The surface we are looking at has two parts: a stretch of helices rich in hydrophobic side chains and, beside it, a β-strand whose edge is available for backbone hydrogen bonds. It belongs to a Radical SAM core domain-containing protein from an Anaerolineae bacterium.

Here is the target, possibly one domain of the full protein: MLRRTTQAQFSALVRAARERVPNVNITTDVIVGFPGETDAEFETSAAFIADMDFAGMHVFRYSKRPETAAARMRGHIAGNVAKKRSARLLALAAEQERRFTERNTGQTLPVLWEQVAGSTPDGFNNVGYTDNYIRVSCIHPRALTNLVTLATLQGYDEERGQMRVAPIIGGV

And here is our starting minibinder, 79 residues long: SFTIEQTFNKKDAFLMIIGLTITINRFITIRLVFFDDDDDDDFGIAASVRSDDNAVVVVVDDDDNDTITVTITVDDRRR

Predicted complex (target, then binder):
């Protein structure tokens, strides 16, 4: 009950950021297995997190720390329960990252090219990140490392687990 | 420039979410950390920013009893 008020406040912050910065990358950090966490509370929280459409999340398992107030609490969560909850949120994190990435298909965004991950008969496999931190790749005759280029997001490449893009390069 | 302001109730904290990272572009990142103050069981917020030129200011205003207000001001004249 009380957590629904805090959910609205998180949603308001996220909504305000998205209204001001189109395609903003918002990720979250979550902890599972805090003492007293019930199955019902976990399911409610997981549903809320799913609805927020984060660009990803980092999942932490609660670890008992001596001398904290939490360490003295009753209702510590069994390790197998916390492991199952963590696995569910990690699966959700992967789905959220994929949805955020795919939602940007068709856009032209700045990309910082970071490295060449390999080569193929058709050119170098360049990898980089968009300004809103989408991991992207392209096969190109040149190594693009350390350049910033515009690139058009073409679609998610299942084989490489990356968004495939077409860079816009002057003089080519 | 723009400002985002959000108030959080101290006693209704959502403990499962412990952080938000807002990346405006590759030059500007804001991180909020939500924590439980072990000494008096109070909800807290800490903010940090990565910005090349102080284009972002985050103010955390800890009201003495009920609320914390986070104010994010972004100077986007350089973008």
């Amino acid at each position: 009950m009380l957590r629904r008020t805090t959910q609205a406040q998180f949603s308001a912050l996220v909504r305000a950021a998205r209204e001001r910065v189109p395609n903003v990358n918002i990720t979250t950090d979550v902890i599972v297995g805090f003492p007293g966490e019930t199955d019902a509370e976990f399911e409610t929280s997981a549903a809320f997190i799913a609805d927020m459409d984060f660009a990803g999340m980092h999942v932490f398992r609660y670890s008992k720390r001596p001398e904290t107030a939490a360490a003295r609490m009753r209702g510590h969560i069994a390790g197998n329960v916390a492991k199952k909850r963590s696995a569910r949120l990690l699966a959700l994190a992967a789905e959220q990252e994929r949805r955020f990435t795919e939602r940007n298909t068709g856009q032209t965004l700045p990309v910082l090219w970071e490295q060449v991950a390999g080569s193929t008969p058709d050119g170098f496999n360049n990898v980089g990140y968009t300004d809103n931190y989408i991991r992207v790749s392209c096969i190109h005759p040149r190594a693009l490392t350390n350049l910033v280029t515009l690139a058009t997001l073409q679609g998610y490449d299942e084989e490489r687990g990356q968004m495939r893009v077409a860079p816009i390069i002057g003089g080519v | 420039s723009f400002t985002i302001e959000q108030t959080f109730n101290k006693k209704d904290a959502f403990l499962m979410i412990i952080g938000l990272t807002i990346t405006i572009n590759r030059f500007i990142t804001i991180r909020l950390v939500f924590f439980d103050d072990d000494d008096d069981d109070d909800f807290g917020i800490a903010a940090s920013v990565r910005s090349d030129d102080n284009a972002v200011v985050v103010v955390v205003d800890d009201d003495d009893n009920d609320t914390i207000t986070v104010t994010i001001t972004v100077d986007d004249r350089r973008r």

The binder's first strand lies along the target helix that carries Gln9, Phe10, Leu13 and Arg20. A loop then reaches toward the target's Phe42 and Ile49, and the second strand pairs with the target's backbone from Asn25 to Asp29. Every structure and outcome here is computed, with a prediction judging each interface in place of an experiment. Each candidate is built on, and compared with, the best design so far.

## Candidate 1: First strand and loop

We begin with Ile4→Thr/Asp12→Phe/Leu15→Met, which is predicted to diminish binding. In the loop, the new phenylalanine meets the target's Thr6, and the methionine its Phe10. In the first strand, however, threonine gives up isoleucine's packing against target Ala16, Ala17 and Arg20. That loss may dominate, though the swaps cannot be separated.

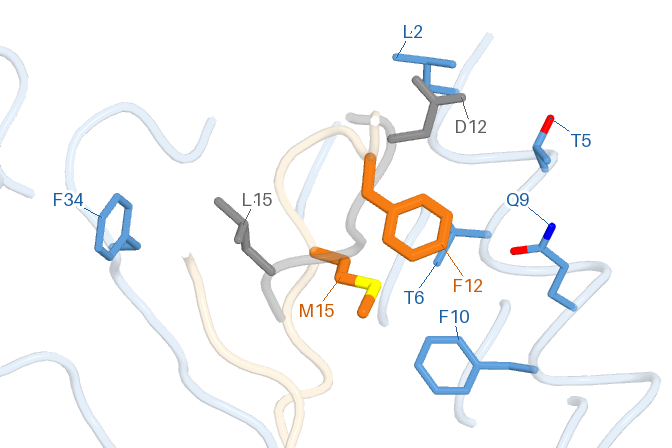
Leu15→Met and Asp12→Phe near target Thr6 and Phe10, with old side chains gray, new ones orange and target residues blue. These views use one predicted model apiece and draw its polar contacts as dashes; the text goes by what most predictions agree on, which may be fewer bonds.

## Candidate 2: The fourth strand

With Phe43→Met, the modelled interface improves. Neither side chain makes consistent contact with the target at this stage, so the contacts offer no explanation. We carry Met43 forward.

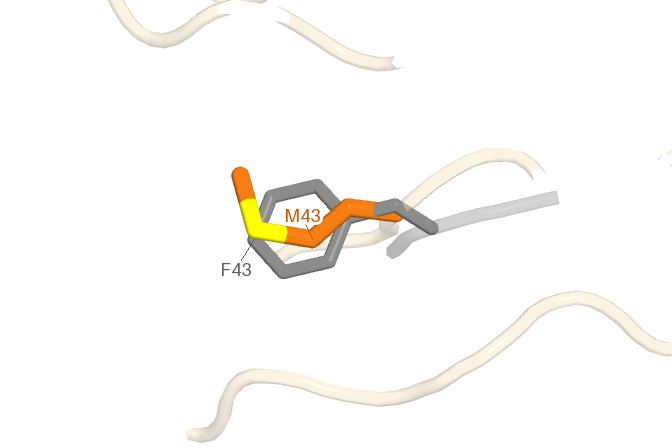
Phe43→Met, with no target residue close enough to draw.

## Candidate 3: A ring at position 18

Ile18→Phe leaves predicted binding about the same. This second-strand residue keeps its backbone hydrogen bond to target Asp29, and the ring extends to target Phe60. Nearby, binder Leu20 and Ile22 lose some contacts, perhaps offsetting the gains. Isoleucine stays.

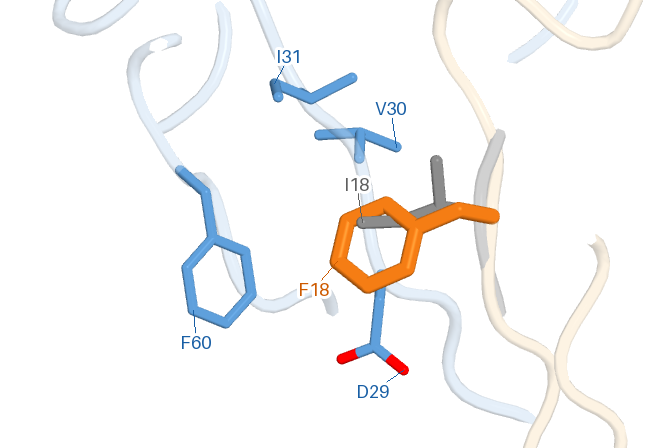
Ile18→Phe beside target Asp29, Val30, Ile31 and Phe60.

## Candidate 4: The charge at position 26

Arg26→Val comes out roughly level in the prediction. The loop arginine forms a salt bridge with target Asp131, whereas valine rests against that residue and the target's Leu112 and Tyr129. Nonpolar contact seems to compensate for the charge pair, and we keep arginine.

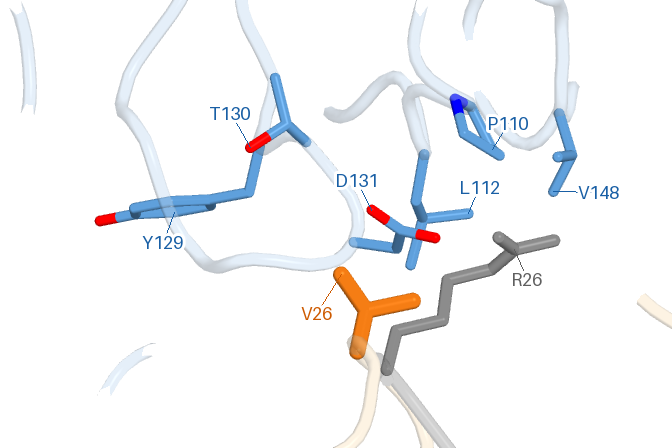
Arg26→Val among target Leu112, Tyr129, Asp131 and Val148.

## Candidate 5: The third strand

Phe34→Leu is expected to reduce affinity. Both side chains touch the target's Phe10, so the difference may lie in the quality of that contact: an aromatic ring can offer another ring a broader surface than leucine can.

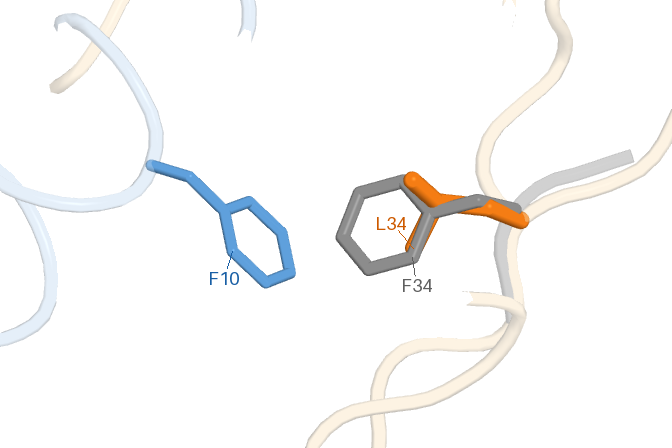
Phe34→Leu next to target Phe10.

## Candidate 6: An isoleucine and two tyrosines

Thr3→Ile/Phe8→Tyr/Phe14→Tyr comes out far behind in the prediction. Position 3 only grazes the target either way. Further along the first strand, Tyr8 retains target Gln9 but loses Phe10 and Leu13, while loop residue 14 moves from target Ser45 to Phe10. Hydroxyl groups may be unwelcome on this hydrophobic patch, but no single swap can be blamed.

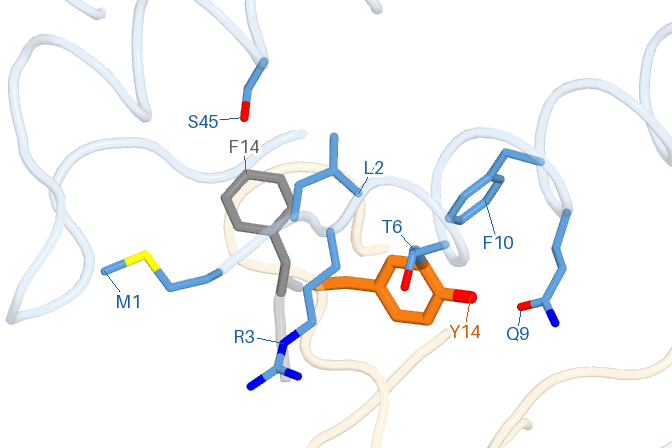
Phe14→Tyr with target Thr6, Gln9, Phe10 and Ser45.

## Candidate 7: Loop and second strand

With Leu15→Ile/Thr21→Glu/Ile22→Ser, the modelled interface deteriorates sharply. The binder can no longer be placed reliably, so we have only the old contacts: Leu15 brushes target Ile31, Thr21 pairs with the backbone of target Thr27, and Ile22 leans on target Ile26. Replacing two β-branched residues, which favor strands, could undermine that pairing.

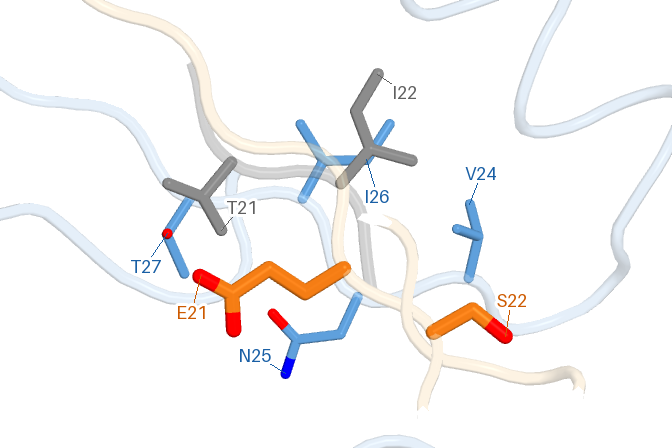
Thr21→Glu and Ile22→Ser laid onto the earlier design's pose, beside target Asn25, Ile26 and Thr27.

## Candidate 8: A ring at position 12

Asp12→Tyr makes little difference to expected affinity. The loop aspartate hydrogen-bonds to the target's Thr6 and the backbone of its Arg3; tyrosine instead lies against target Met1, Leu2 and Thr6. It looks like an even trade, and aspartate remains.

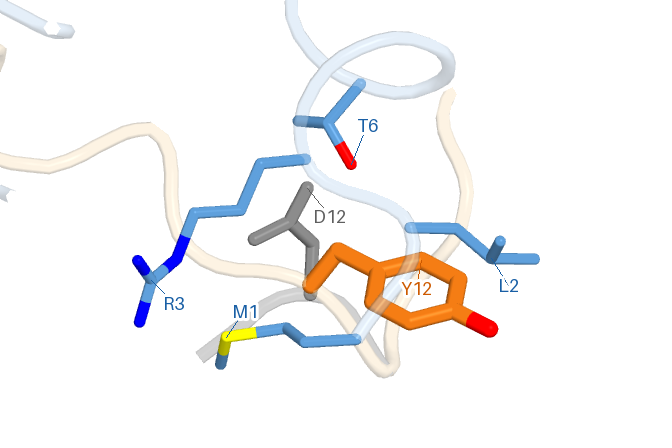
Asp12→Tyr near target Met1, Leu2, Arg3 and Thr6.

## Candidate 9: Three isoleucines

Ile4→Gln/Ile22→Tyr/Ile24→Val is predicted to diminish binding greatly. These strand isoleucines cover the target's Ala16, Ala17, Arg20, Val21 and Ile26, and without them no dependable binding arrangement emerges. Changing polarity and size together probably spoils the fit to this largely nonpolar surface.

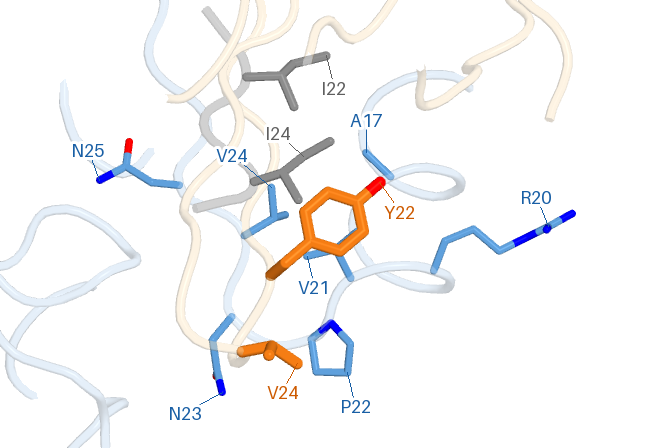
Ile22→Tyr and Ile24→Val laid onto the earlier design's pose, near target Ala17, Arg20 and Val21.

## Candidate 10: Proline at position 15

The modelled interface holds steady with Leu15→Pro. Leucine hardly reaches target Ile31, while proline contacts the target's Met1 and Phe34. The loop apparently tolerates a stiffer backbone here without benefiting, so leucine stays.

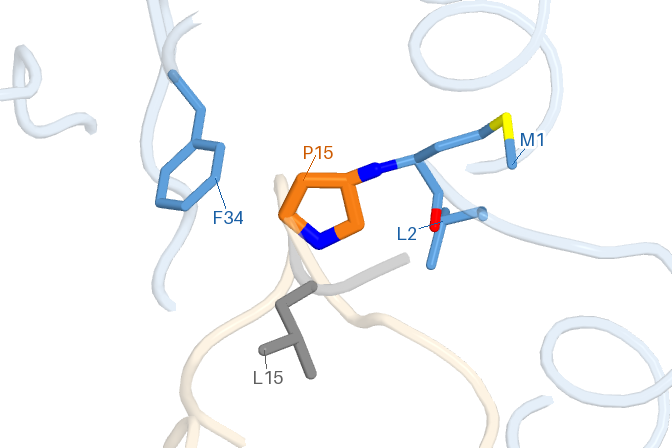
Leu15→Pro beside target Met1, Leu2 and Phe34.

## Candidate 11: Leucine at position 14

Phe14→Leu is predicted to boost binding. Phenylalanine sits against target Ser45, whereas leucine settles on target Thr6 and Phe10, and binder Leu20 shifts toward target Leu13 and Val14. Tyrosine also reaches Phe10 in candidate 6, so leucine's advantage may lie in being compact and wholly nonpolar. Leu14 joins Met43 in the best design so far.

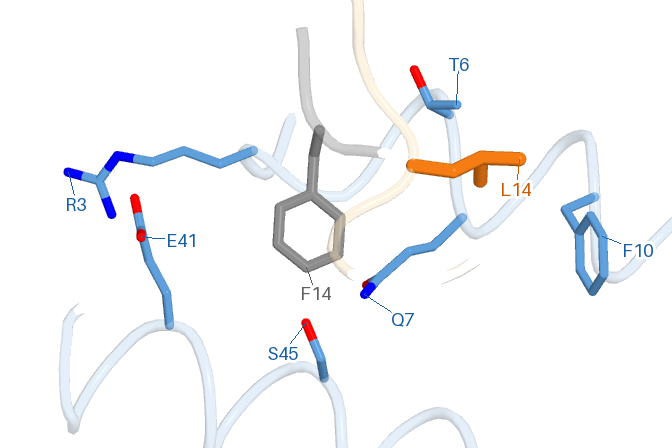
Phe14→Leu with target Thr6, Phe10 and Ser45.

## Candidate 12: A charge at position 20

Leu20→Lys is expected to reduce affinity severely. From the second strand, leucine nestles among the target's Phe10, Leu13, Val14 and Ile26; lysine keeps only Phe10. The likely cost is both lost packing and a charge brought into hydrophobic surroundings.

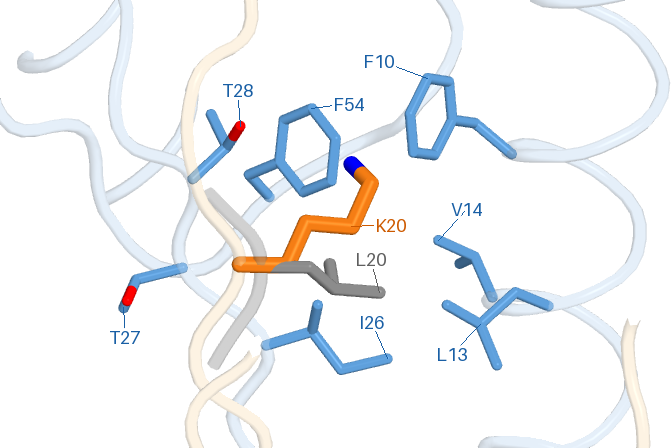
Leu20→Lys among target Phe10, Leu13, Val14 and Ile26.

## Candidate 13: Two alanines and a methionine

Ile4→Ala/Asp12→Ala/Leu15→Met falls far behind in the prediction. Ala4 is too short to retain the packing on target Ala16, Ala17 and Arg20. In the loop, hydrogen bonds to target Thr6 and Ser45 disappear, although both new residues still touch the target. As in candidate 1, losing Ile4 is a plausible cause, but the same three positions change in both.

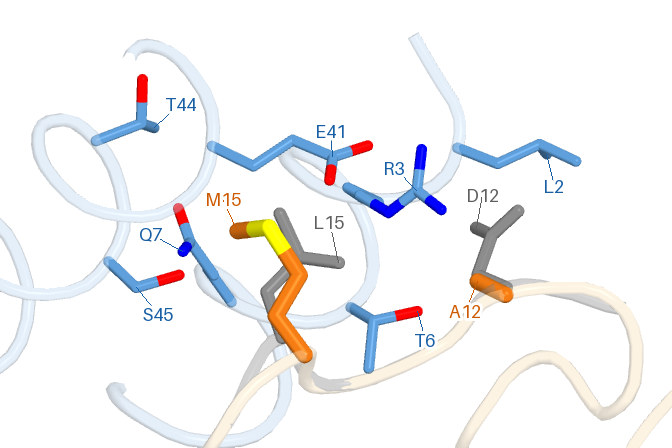
Leu15→Met and Asp12→Ala near target Thr6, Glu41 and Ser45.

## Candidate 14: Valine at position 13

With Ala13→Val, predicted binding is essentially unchanged. Alanine only skims target Thr6, while valine touches target Arg3 and Thr5 and makes backbone hydrogen bonds to Arg4 and Thr6. These extra loop contacts bring no evident gain, and the swap is set aside.

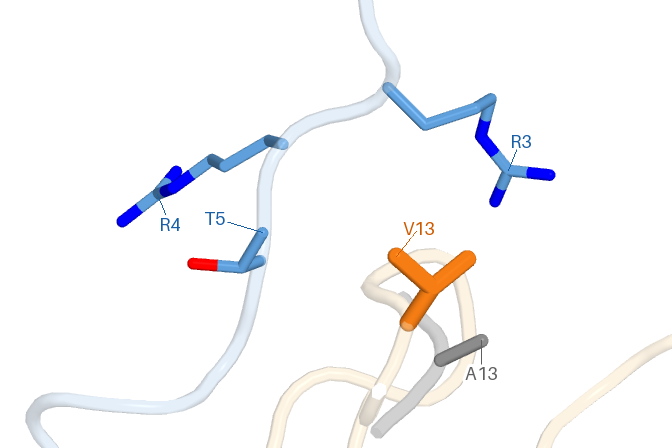
Ala13→Val beside target Arg3, Arg4 and Thr5.

## Candidate 15: The loop and two later strands

Ala13→Pro/Ala46→Lys/Val56→Ala is expected to enhance affinity. Proline merely grazes target Arg4, and positions 46 and 56, in the fourth and fifth strands, have no lasting target contact before or after. Yet the backbones of binder Thr7, Asn9 and Asp12 gain hydrogen bonds to target Gln9 or Thr6. Proline may be organizing the loop, though the credit belongs to the group. We keep all three.

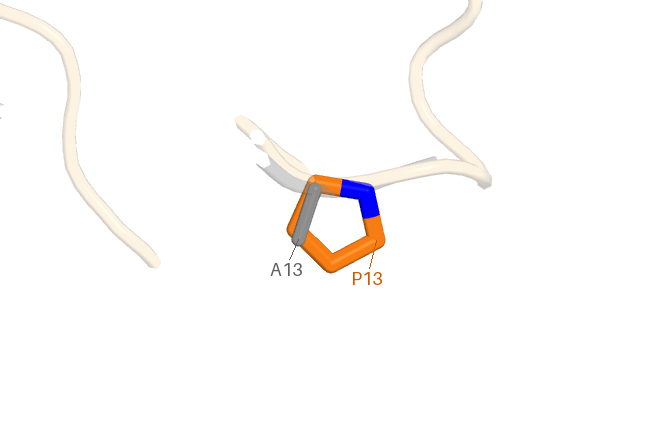
Ala13→Pro, with no target residue near enough to draw.

## Candidate 16: Valine at position 16

Met16→Val neither gains nor loses appreciably in the prediction. The shorter loop residue lets go of target Phe42 but keeps target Ser45 and the backbone hydrogen bond with target Ile31, which may matter more than side-chain length. Methionine stays.

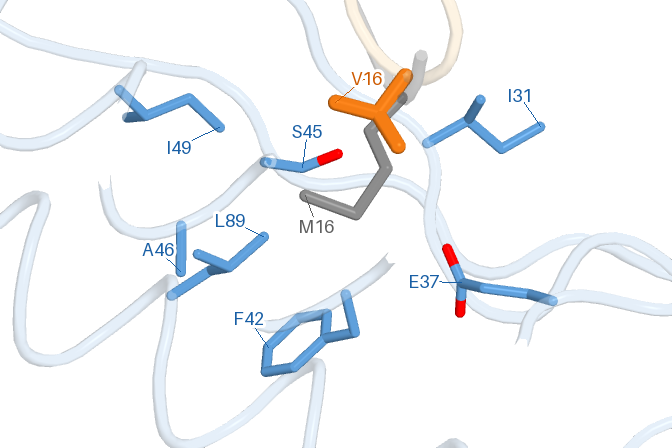
Met16→Val near target Ile31, Phe42 and Ser45.

## What this target asks of a binder

The best design overall is candidate 15, which carries Ala13→Pro/Phe14→Leu/Phe43→Met/Ala46→Lys/Val56→Ala. It has a confidently modelled interface and comes out far ahead of the start in the prediction.

Here is its sequence: SFTIEQTFNKKDPLLMIIGLTITINRFITIRLVFFDDDDDDDMGIKASVRSDDNAAVVVVDDDDNDTITVTITVDDRRR

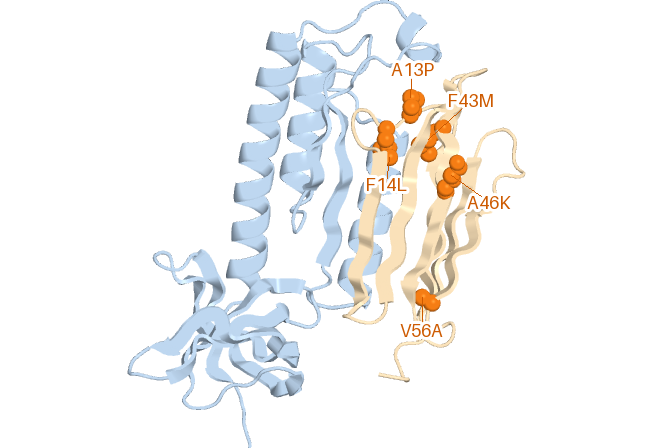
The final complex, with the target pale blue, the binder pale orange and side chains that differ from the start as orange spheres.

The predictions favor a binder whose residues 16 to 23 pair their backbone with the target's strand, from Ile31 to Asn25, while hydrophobic side chains cover the neighboring helix. Around the target's Phe10, they prefer leucine to lysine at binder position 20, phenylalanine to leucine at 34, and leucine to phenylalanine at 14. They also favor Met43, which ends up touching target Thr6, and Pro13, Lys46 and Ala56 as a set.

Binder Ile4, Phe8 and Ile22 look worth keeping too, although that evidence comes from combined swaps. Positions 12, 15, 16, 18 and 26 each tolerate a different side chain, so a new contact alone does not promise a predicted gain. What the predictions discourage most is a charge at position 20, along with combinations that put polar or much smaller residues where the binder covers the target's hydrophobic surface.